A lysine, held between acidic and polar groups of the binder, is the most distinctive residue of this site on a DUF779 domain-containing protein from Bacillota. The binder is a nanobody (VHH) of 123 residues. All structures and outcomes here are computed, so the effects on binding are forecasts that no measurement has confirmed.

Target sequence: MNNVVNFKMILEINQLLKQNNIEYSIHGVGGCTCCGLELRQEGKSYPTDKILEVINGYLKNHWIYVQENKYQPGFLTIHSKFDKNP

Starting nanobody: QVQLVETGGGLVQAGGSLRLSCVASGGTVSIDTMGWFRQAPGKERDFVAGINWDDGSTYYQDSVKGRFTISRDNAKNTVYLQMNSLKPEDTAVYYCKADLYDKYRGTPGDSVWGRGTLVTVSS

The two are predicted to dock like this:
Amino acid sequence: MNNVVNFKMILEINQLLKQNNIEYSIHGVGGCTCCGLELRQEGKSYPTDKILEVINGYLKNHWIYVQENKYQPGFLTIHSKFDKNP
Amino acid sequence: QVQLVETGGGLVQAGGSLRLSCVASGGTVSIDTMGWFRQAPGKERDFVAGINWDDGSTYYQDSVKGRFTISRDNAKNTVYLQMNSLKPEDTAVYYCKADLYDKYRGTPGDSVWGRGTLVTVSS
Repeated sequence: MNNVVNFKMILEINQLLKQNNIEYSIHGVGGCTCCGLELRQEGKSYPTDKILEVINGYLKNHWIYVQENKYQPGFLTIHSKFDKNP
Repeated sequence: QVQLVETGGGLVQAGGSLRLSCVASGGTVSIDTMGWFRQAPGKERDFVAGINWDDGSTYYQDSVKGRFTISRDNAKNTVYLQMNSLKPEDTAVYYCKADLYDKYRGTPGDSVWGRGTLVTVSS
């Protein structure tokens, strides 16, 4: 069970964003894949909900998903579909 | 206000089978993922099995692979857990969980839990 977005996954997600003509990229915060992800705008503005839909479509096969932190725009928190907490 | 209701628990002899059902009701919300967890006396709640609602892909805890099968009926907003070859260590309260999709955020949002159904496996 993997609830971390590793560097291979980051590369594959960024290629998927490029393939979808989404001029954004994701990066590990502080050089670590366990602390969350930075969503960085590289070009034209694009709706965040649509960007996350593409990213979470990729992550579905890994049983995790990301959400944008409501207090820190551009910061994505990583969540497991196996979270047992109510 | 989505509610989850589990049914199908009970007392069964080791080697027997049970089928659990979980019905989601109380709205038109989109389900992203449903799954089963269990909590044995004195232990933490643990993942058992999950199913992605859109494509039906499944994932199982190693200890139940080959014995348990999760399935869904999208028309009834229902997930099932077929439990075969039951062992005393499968004794637990079984909980249904649904992760609800938030189309405005493009991500799963809230999770909902059922109240649980007790499964007791005697030797």

Numbering runs sequentially along each chain and follows no antibody scheme. The central lysine is target Lys81. Nanobody CDR2 meets target Lys60 and Trp63, CDR3 lies along target Asn56 and the Tyr65–Gln67 strand, and the framework covers target Phe82–Pro86. Each mutant is built on and compared with the template, the best design up to that point.

## Mutant 1: positions 105 and 107

With tryptophan in place of Arg105 and leucine in place of Thr107, predicted binding is far weaker. In the template, Arg105 rests against target Gln67 and hydrogen-bonds to the Glu68 backbone, while Thr107 bonds to target Asn56 and the Val66 backbone. The mutant has no reliable bound model, but trading polar groups for hydrophobic bulk plausibly leaves these partners unsatisfied.

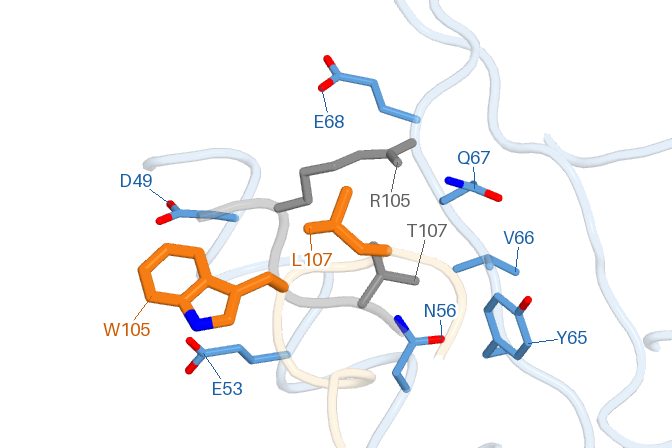
Tryptophan in place of Arg105 and leucine in place of Thr107 near target Asn56, Val66, Gln67 and Glu68, with old side chains gray, new ones orange and target residues blue. Only one of the repeated predictions is pictured each time, with dashes for its possible hydrogen bonds; the text counts only contacts that most of the models share.

## Mutant 2: positions 52 and 109

Serine in place of both Asn52 and Gly109 gives a much poorer predicted binder. Asn52, in CDR2, lies against target Lys60 and Trp63 and hydrogen-bonds to Lys81, whereas Gly109 only grazes the target strand. No dependable complex emerges. Serine may be too short to reach across the site at 52, though either swap could be responsible.

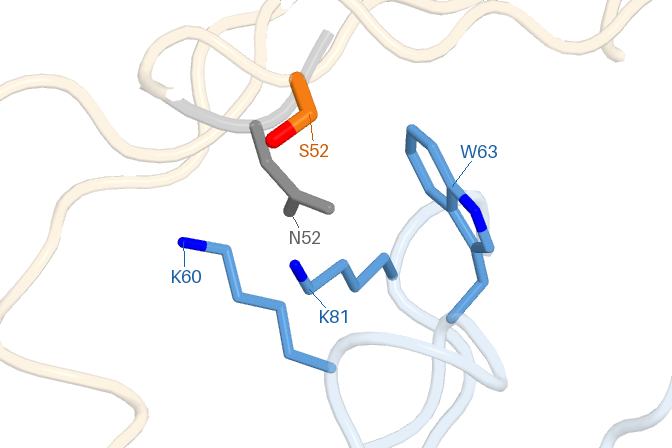
Serine in place of Asn52, with target Lys60, Trp63 and Lys81.

## Mutant 3: positions 52 and 99

Predicted affinity is far lower with tryptophan in place of Asn52 and threonine in place of Asp99. The template's Asp99, in CDR3, makes only marginal contact with target Lys81. The mutant's placement is uncertain, but an indole at 52 may crowd the site, and it cannot accept a hydrogen bond from that lysine as an amide does.

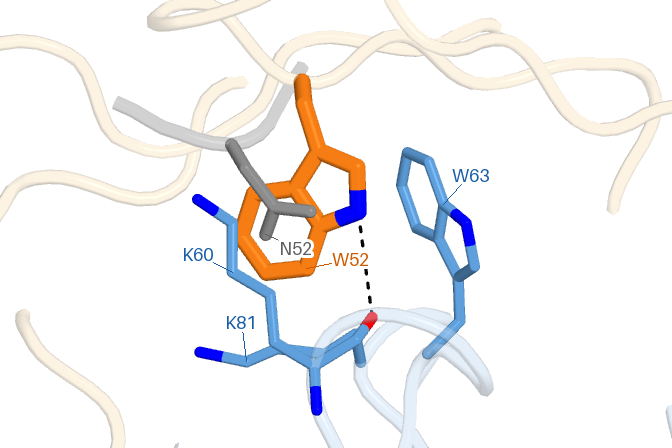
Tryptophan in place of Asn52, with target Lys60, Trp63 and Lys81.

## Mutant 4: positions 51 and 104

The modelled interaction gets stronger with methionine in place of Ile51 and serine in place of Tyr104. Before and after, position 51 just brushes target Trp63 and position 104 just brushes target Asp49. Nanobody Arg105 also loses its packing against target Gln67, so the contacts do not explain the gain. This mutant becomes the template.

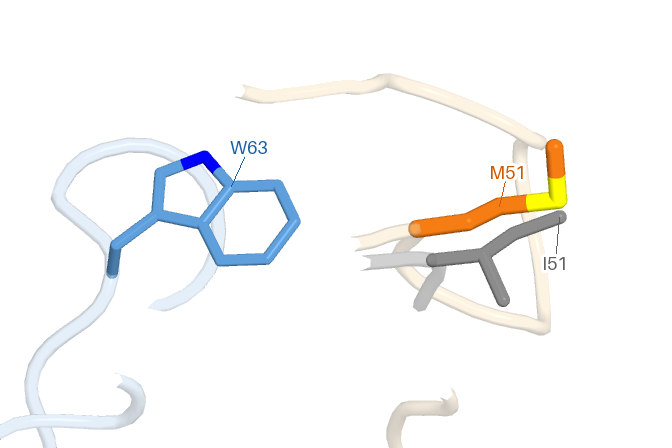
Methionine in place of Ile51, beside target Trp63.

## Mutant 5: positions 101 and 109

Leucine in place of Tyr101 and alanine in place of Gly109 make predicted binding much weaker. The original CDR3 residues have only glancing contact with target Glu53 and Gln67, respectively, and the mutant cannot be placed with confidence. These contacts offer no explanation, although the loop's shape may have changed.

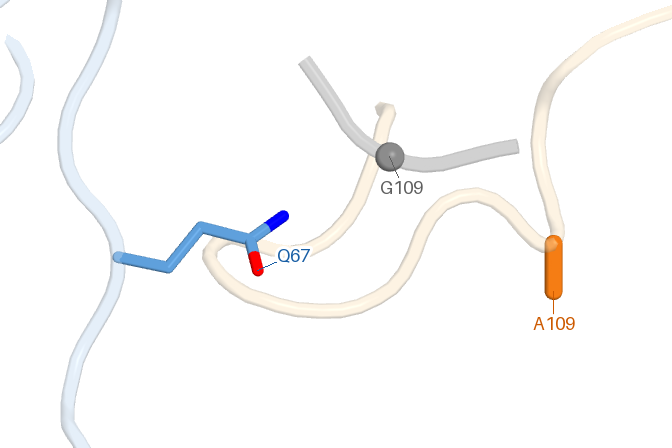
Alanine in place of Gly109 near target Gln67, with the mutant laid onto the template's pose.

## Mutant 6: positions 52 and 59

Phenylalanine in place of both Asn52 and Tyr59 yields far lower predicted affinity. In this template, Asn52 hydrogen-bonds to the target's Lys60 backbone as well as to Lys81, and Tyr59 lies against target Trp63 and Phe82. The bound arrangement is unresolved. A phenyl ring at 52 can make neither bond, a likely cost, though the missing hydroxyl at 59 may also matter.

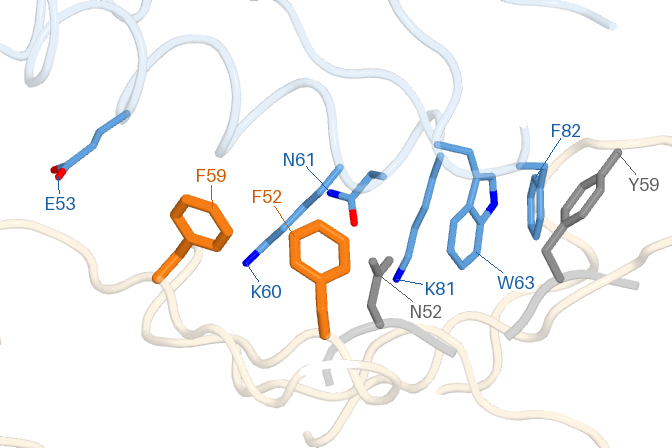
Phenylalanine in place of Asn52 and Tyr59, with target Lys60, Trp63, Lys81 and Phe82.

## Mutant 7: positions 52 and 54

With arginine in place of both Asn52 and Asp54, the modelled interaction gets far weaker. The swaps remove the amide that links target Lys60 and Lys81 and a carboxylate that forms a salt bridge with Lys60. No trustworthy pose results, and repulsion between the new arginines and these lysines is a reasonable inference.

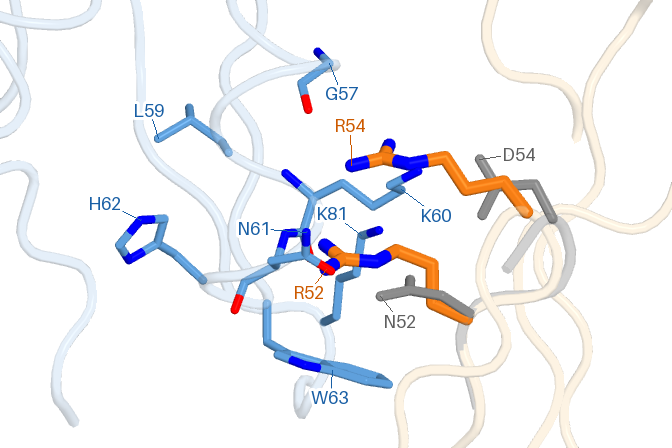
Arginine in place of Asn52 and Asp54 near target Lys60, Trp63 and Lys81, with the mutant laid onto the template's pose.

## Mutant 8: positions 107 and 108

The mutant with tyrosine in place of Thr107 and leucine in place of Pro108 is a far poorer predicted binder. Tyr107 contacts target Asn56 and Tyr65 and hydrogen-bonds to Lys81, but the threonine's bonds to Asn56 and the Val66 backbone are gone. Leu108 keeps the proline's contact with target Tyr65 while losing its backbone bond to Gln67. The new contacts apparently cannot replace the bonds that fasten CDR3 to the strand.

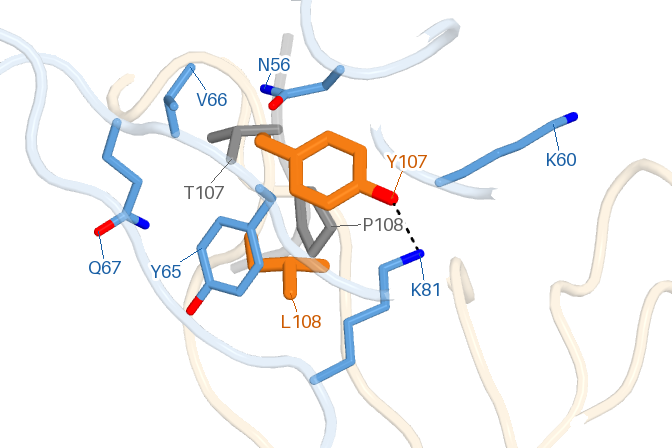
Tyrosine in place of Thr107 and leucine in place of Pro108, with target Asn56, Tyr65, Val66, Gln67 and Lys81.

## Mutant 9: positions 57 and 59

Predicted binding is much weaker with leucine in place of Ser57 and phenylalanine in place of Tyr59. Ser57 sits at the fringe of target Asn61 and Trp63, and Tyr59 covers target Trp63 and Phe82. The mutant has no convincing bound structure. Both mutants carrying Phe59 fare badly, which hints at a role for the hydroxyl, but neither isolates it.

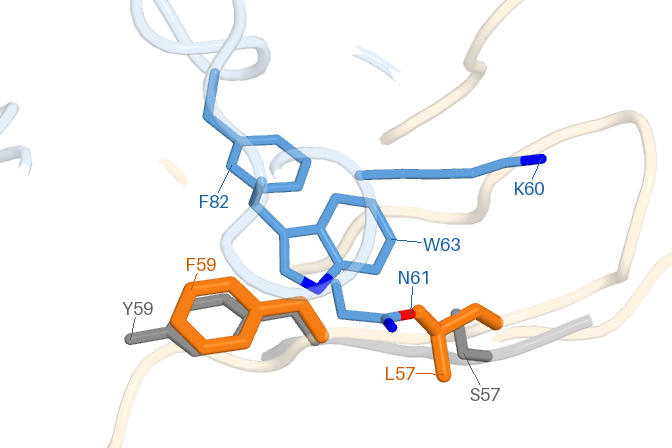
Phenylalanine in place of Tyr59 and leucine in place of Ser57, with target Asn61, Trp63 and Phe82.

## Mutant 10: positions 32 and 59

Glutamate in place of Asp32 and glutamine in place of Tyr59 leave predicted affinity far lower. Glu32, in CDR1, retains the salt bridge with target Lys81, and Gln59 still meets target Trp63 and Phe82 while adding Met1. Nanobody Thr33 gains contact with target Trp63, and Phe37 loses target Asp83. These modest shifts hardly account for the drop, although a flexible amide may suit the aromatic patch less well than a ring.

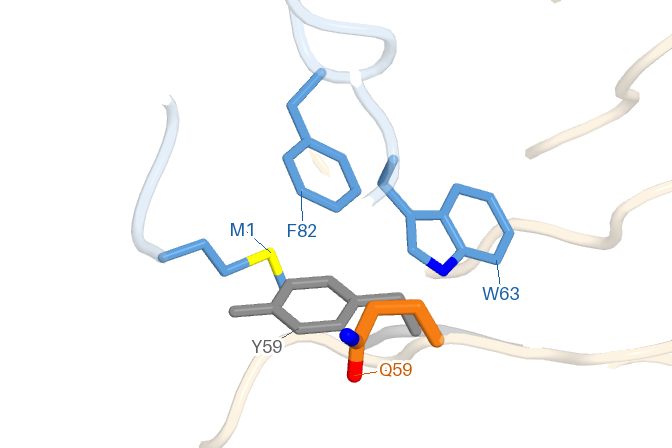
Glutamine in place of Tyr59, with target Met1, Trp63 and Phe82.

## Mutant 11: positions 106 and 108

The modelled interaction gets much weaker with serine in place of Gly106 and glycine in place of Pro108. The backbone of Gly106 hydrogen-bonds to target Glu53 and Asn56, and Pro108 leans on target Tyr65. The mutant's binding mode is undetermined. A side chain at 106 may obstruct the close approach to the helix, while glycine at 108 removes a hydrophobic surface and may loosen the loop.

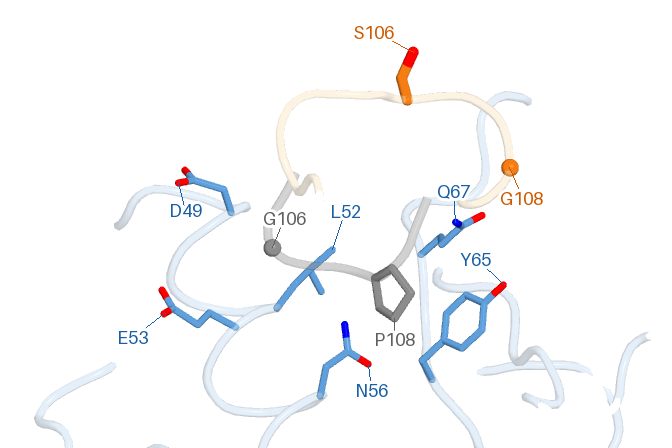
Serine in place of Gly106 and glycine in place of Pro108 near target Glu53, Asn56, Tyr65 and Gln67, with the mutant laid onto the template's pose.

## Mutant 12: positions 52 and 99

With glutamine in place of Asn52 and leucine in place of Asp99, predicted affinity is far higher. Gln52 preserves the asparagine's contacts, including the hydrogen bonds to the target's Lys60 backbone and Lys81. Leu99 nestles against target Tyr65 and Lys81, where aspartate scarcely made contact, although nanobody Thr33 loses its bond to Lys81. Hydrophobic packing beside an intact amide bridge may explain the gain, but the swaps cannot be credited separately. Both enter the template.

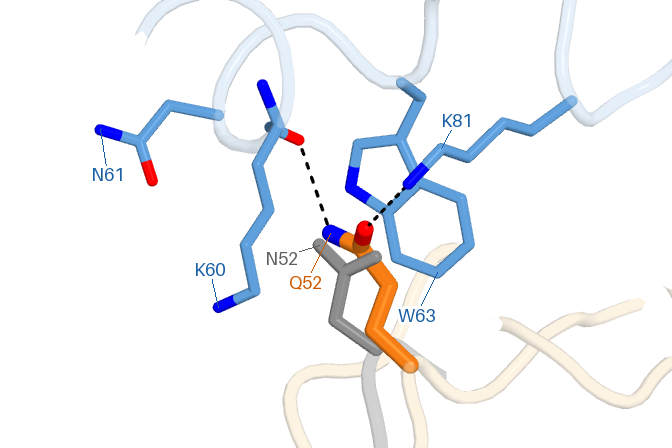
Glutamine in place of Asn52, with target Lys60, Asn61, Trp63 and Lys81.

## Mutant 13: positions 54 and 99

Leucine in place of Asp54 and histidine in place of Leu99 produce a poorer predicted binder. Leu54 loses the salt bridge with target Lys60 and hardly reaches that residue. His99 keeps target Tyr65 but not Lys81, which nanobody Thr33 now contacts and hydrogen-bonds to. The lost charge pair and reduced packing at 99 could both contribute.

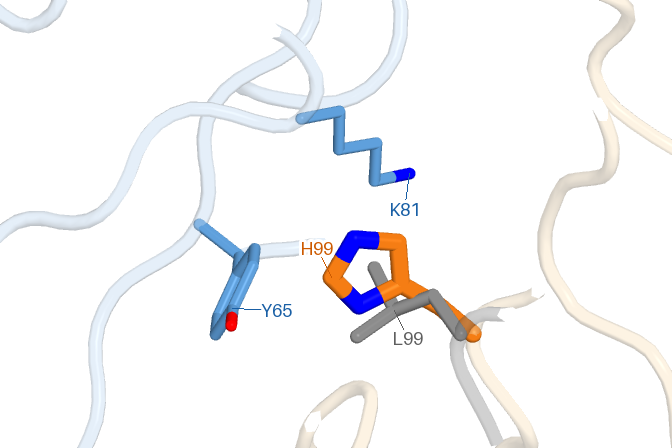
Histidine in place of Leu99, with target Tyr65 and Lys81.

## Mutant 14: positions 99 and 106

Predicted binding is far weaker with glutamate in place of Leu99 and asparagine in place of Gly106. Glu99 leaves target Tyr65 and Lys81 for Phe82, and Asn106 loses the glycine's bonds to target Glu53 and Asn56. Nanobody Thr107 gives up its bonds to target Asn56 and Val66, and Tyr59 loses target Phe82. Although nanobody Arg105 and Thr107 gain bonds to target Gln67, the pattern suggests that CDR3 has slipped from its seat.

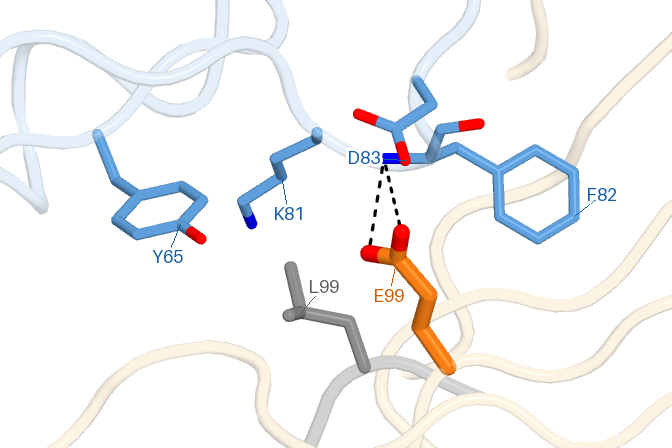
Glutamate in place of Leu99, with target Tyr65, Lys81, Phe82 and Asp83.

## Mutant 15: positions 55 and 105

Tyrosine in place of Asp55 and histidine in place of Arg105 give lower predicted affinity. Tyr55 lies against target Lys60, but the salt bridges to that lysine from both Asp55 and neighbouring Asp54 disappear. Position 105 is peripheral with either side chain, so the loss of charge pairing is the likelier cause.

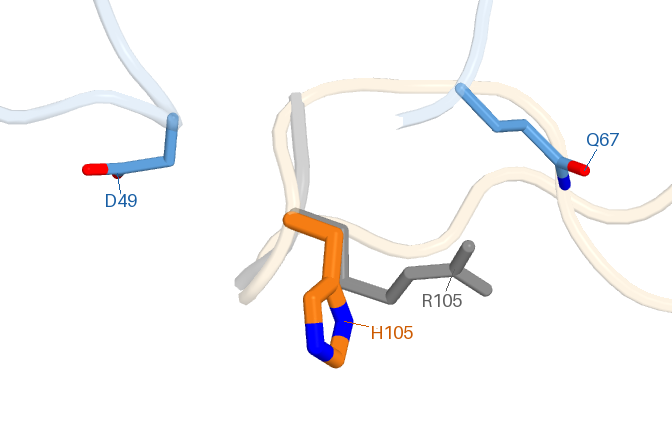
Histidine in place of Arg105, with target Asp49 and Gln67.

## Mutant 16: positions 108 and 109

With isoleucine in place of Pro108 and threonine in place of Gly109, the modelled interaction gets stronger. Ile108 keeps the contact with target Tyr65 and the backbone bond to Gln67. Thr109 only skims target Gln67, and nanobody Leu99 loses contact with Tyr65. The contacts leave the gain unexplained, though β-branched residues may favor an extended loop here. Both swaps are carried forward.

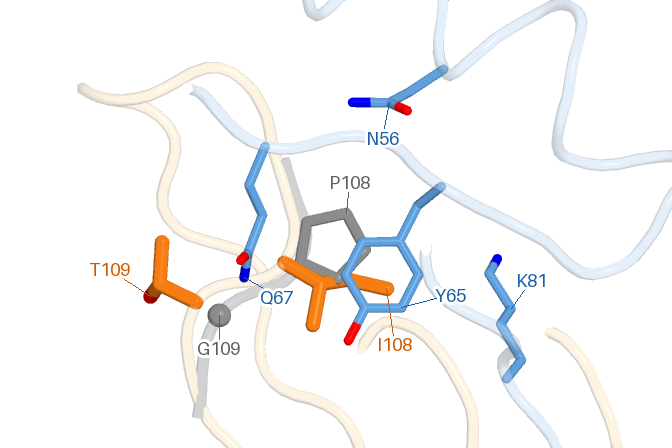
Isoleucine in place of Pro108 and threonine in place of Gly109, with target Asn56, Tyr65, Gln67 and Lys81.

## The resulting design and what the site favors

Mutant 16 is the best design overall, a far better predicted binder than the starting nanobody, and its interface is modelled with confidence. It carries Met51, Gln52, Leu99, Ser104, Ile108 and Thr109.

Final nanobody: QVQLVETGGGLVQAGGSLRLSCVASGGTVSIDTMGWFRQAPGKERDFVAGMQWDDGSTYYQDSVKGRFTISRDNAKNTVYLQMNSLKPEDTAVYYCKALLYDKSRGTITDSVWGRGTLVTVSS

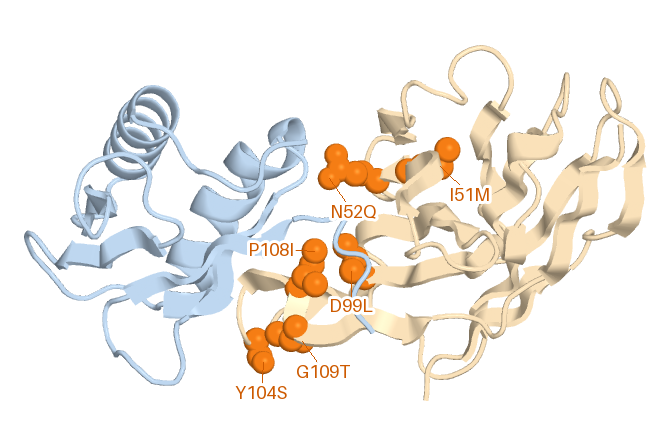
The whole final complex, with the target pale blue, the nanobody pale orange and the side chains that differ from the start as orange spheres.

Because every mutant combines swaps, preferences at single positions remain inferences. Around the target's lysines, the predictions favor acidic nanobody residues, with Asp54 and Asp55 facing Lys60 and Asp32 facing Lys81. Between these lysines they favor a neutral amide at 52, which is glutamine in the best design. Leucine at 99 suits the hydrocarbon stem of target Lys81, and tyrosine at 59 suits target Trp63 and Phe82.

Along target Asn56 and the Tyr65–Gln67 strand, the predictions favor glycine at 106, the small hydroxyl-bearing threonine at 107, and a hydrophobic residue at 108 that preserves the backbone bond to Gln67, best seen with Ile108 beside Thr109. The framework supplies the rest, although it is never varied: Phe37, Phe47 and Trp113 cover the target's Phe82–Pro86 loop, Glu44 pairs with target Lys84, and Lys97 bonds to the target's Asp83 backbone.

The predictions disfavor serine, aromatic rings or arginine at 52, removal of the acids facing target Lys60, replacement of Tyr59, polar substitutes for Leu99, a side chain at 106 and bulk at 107.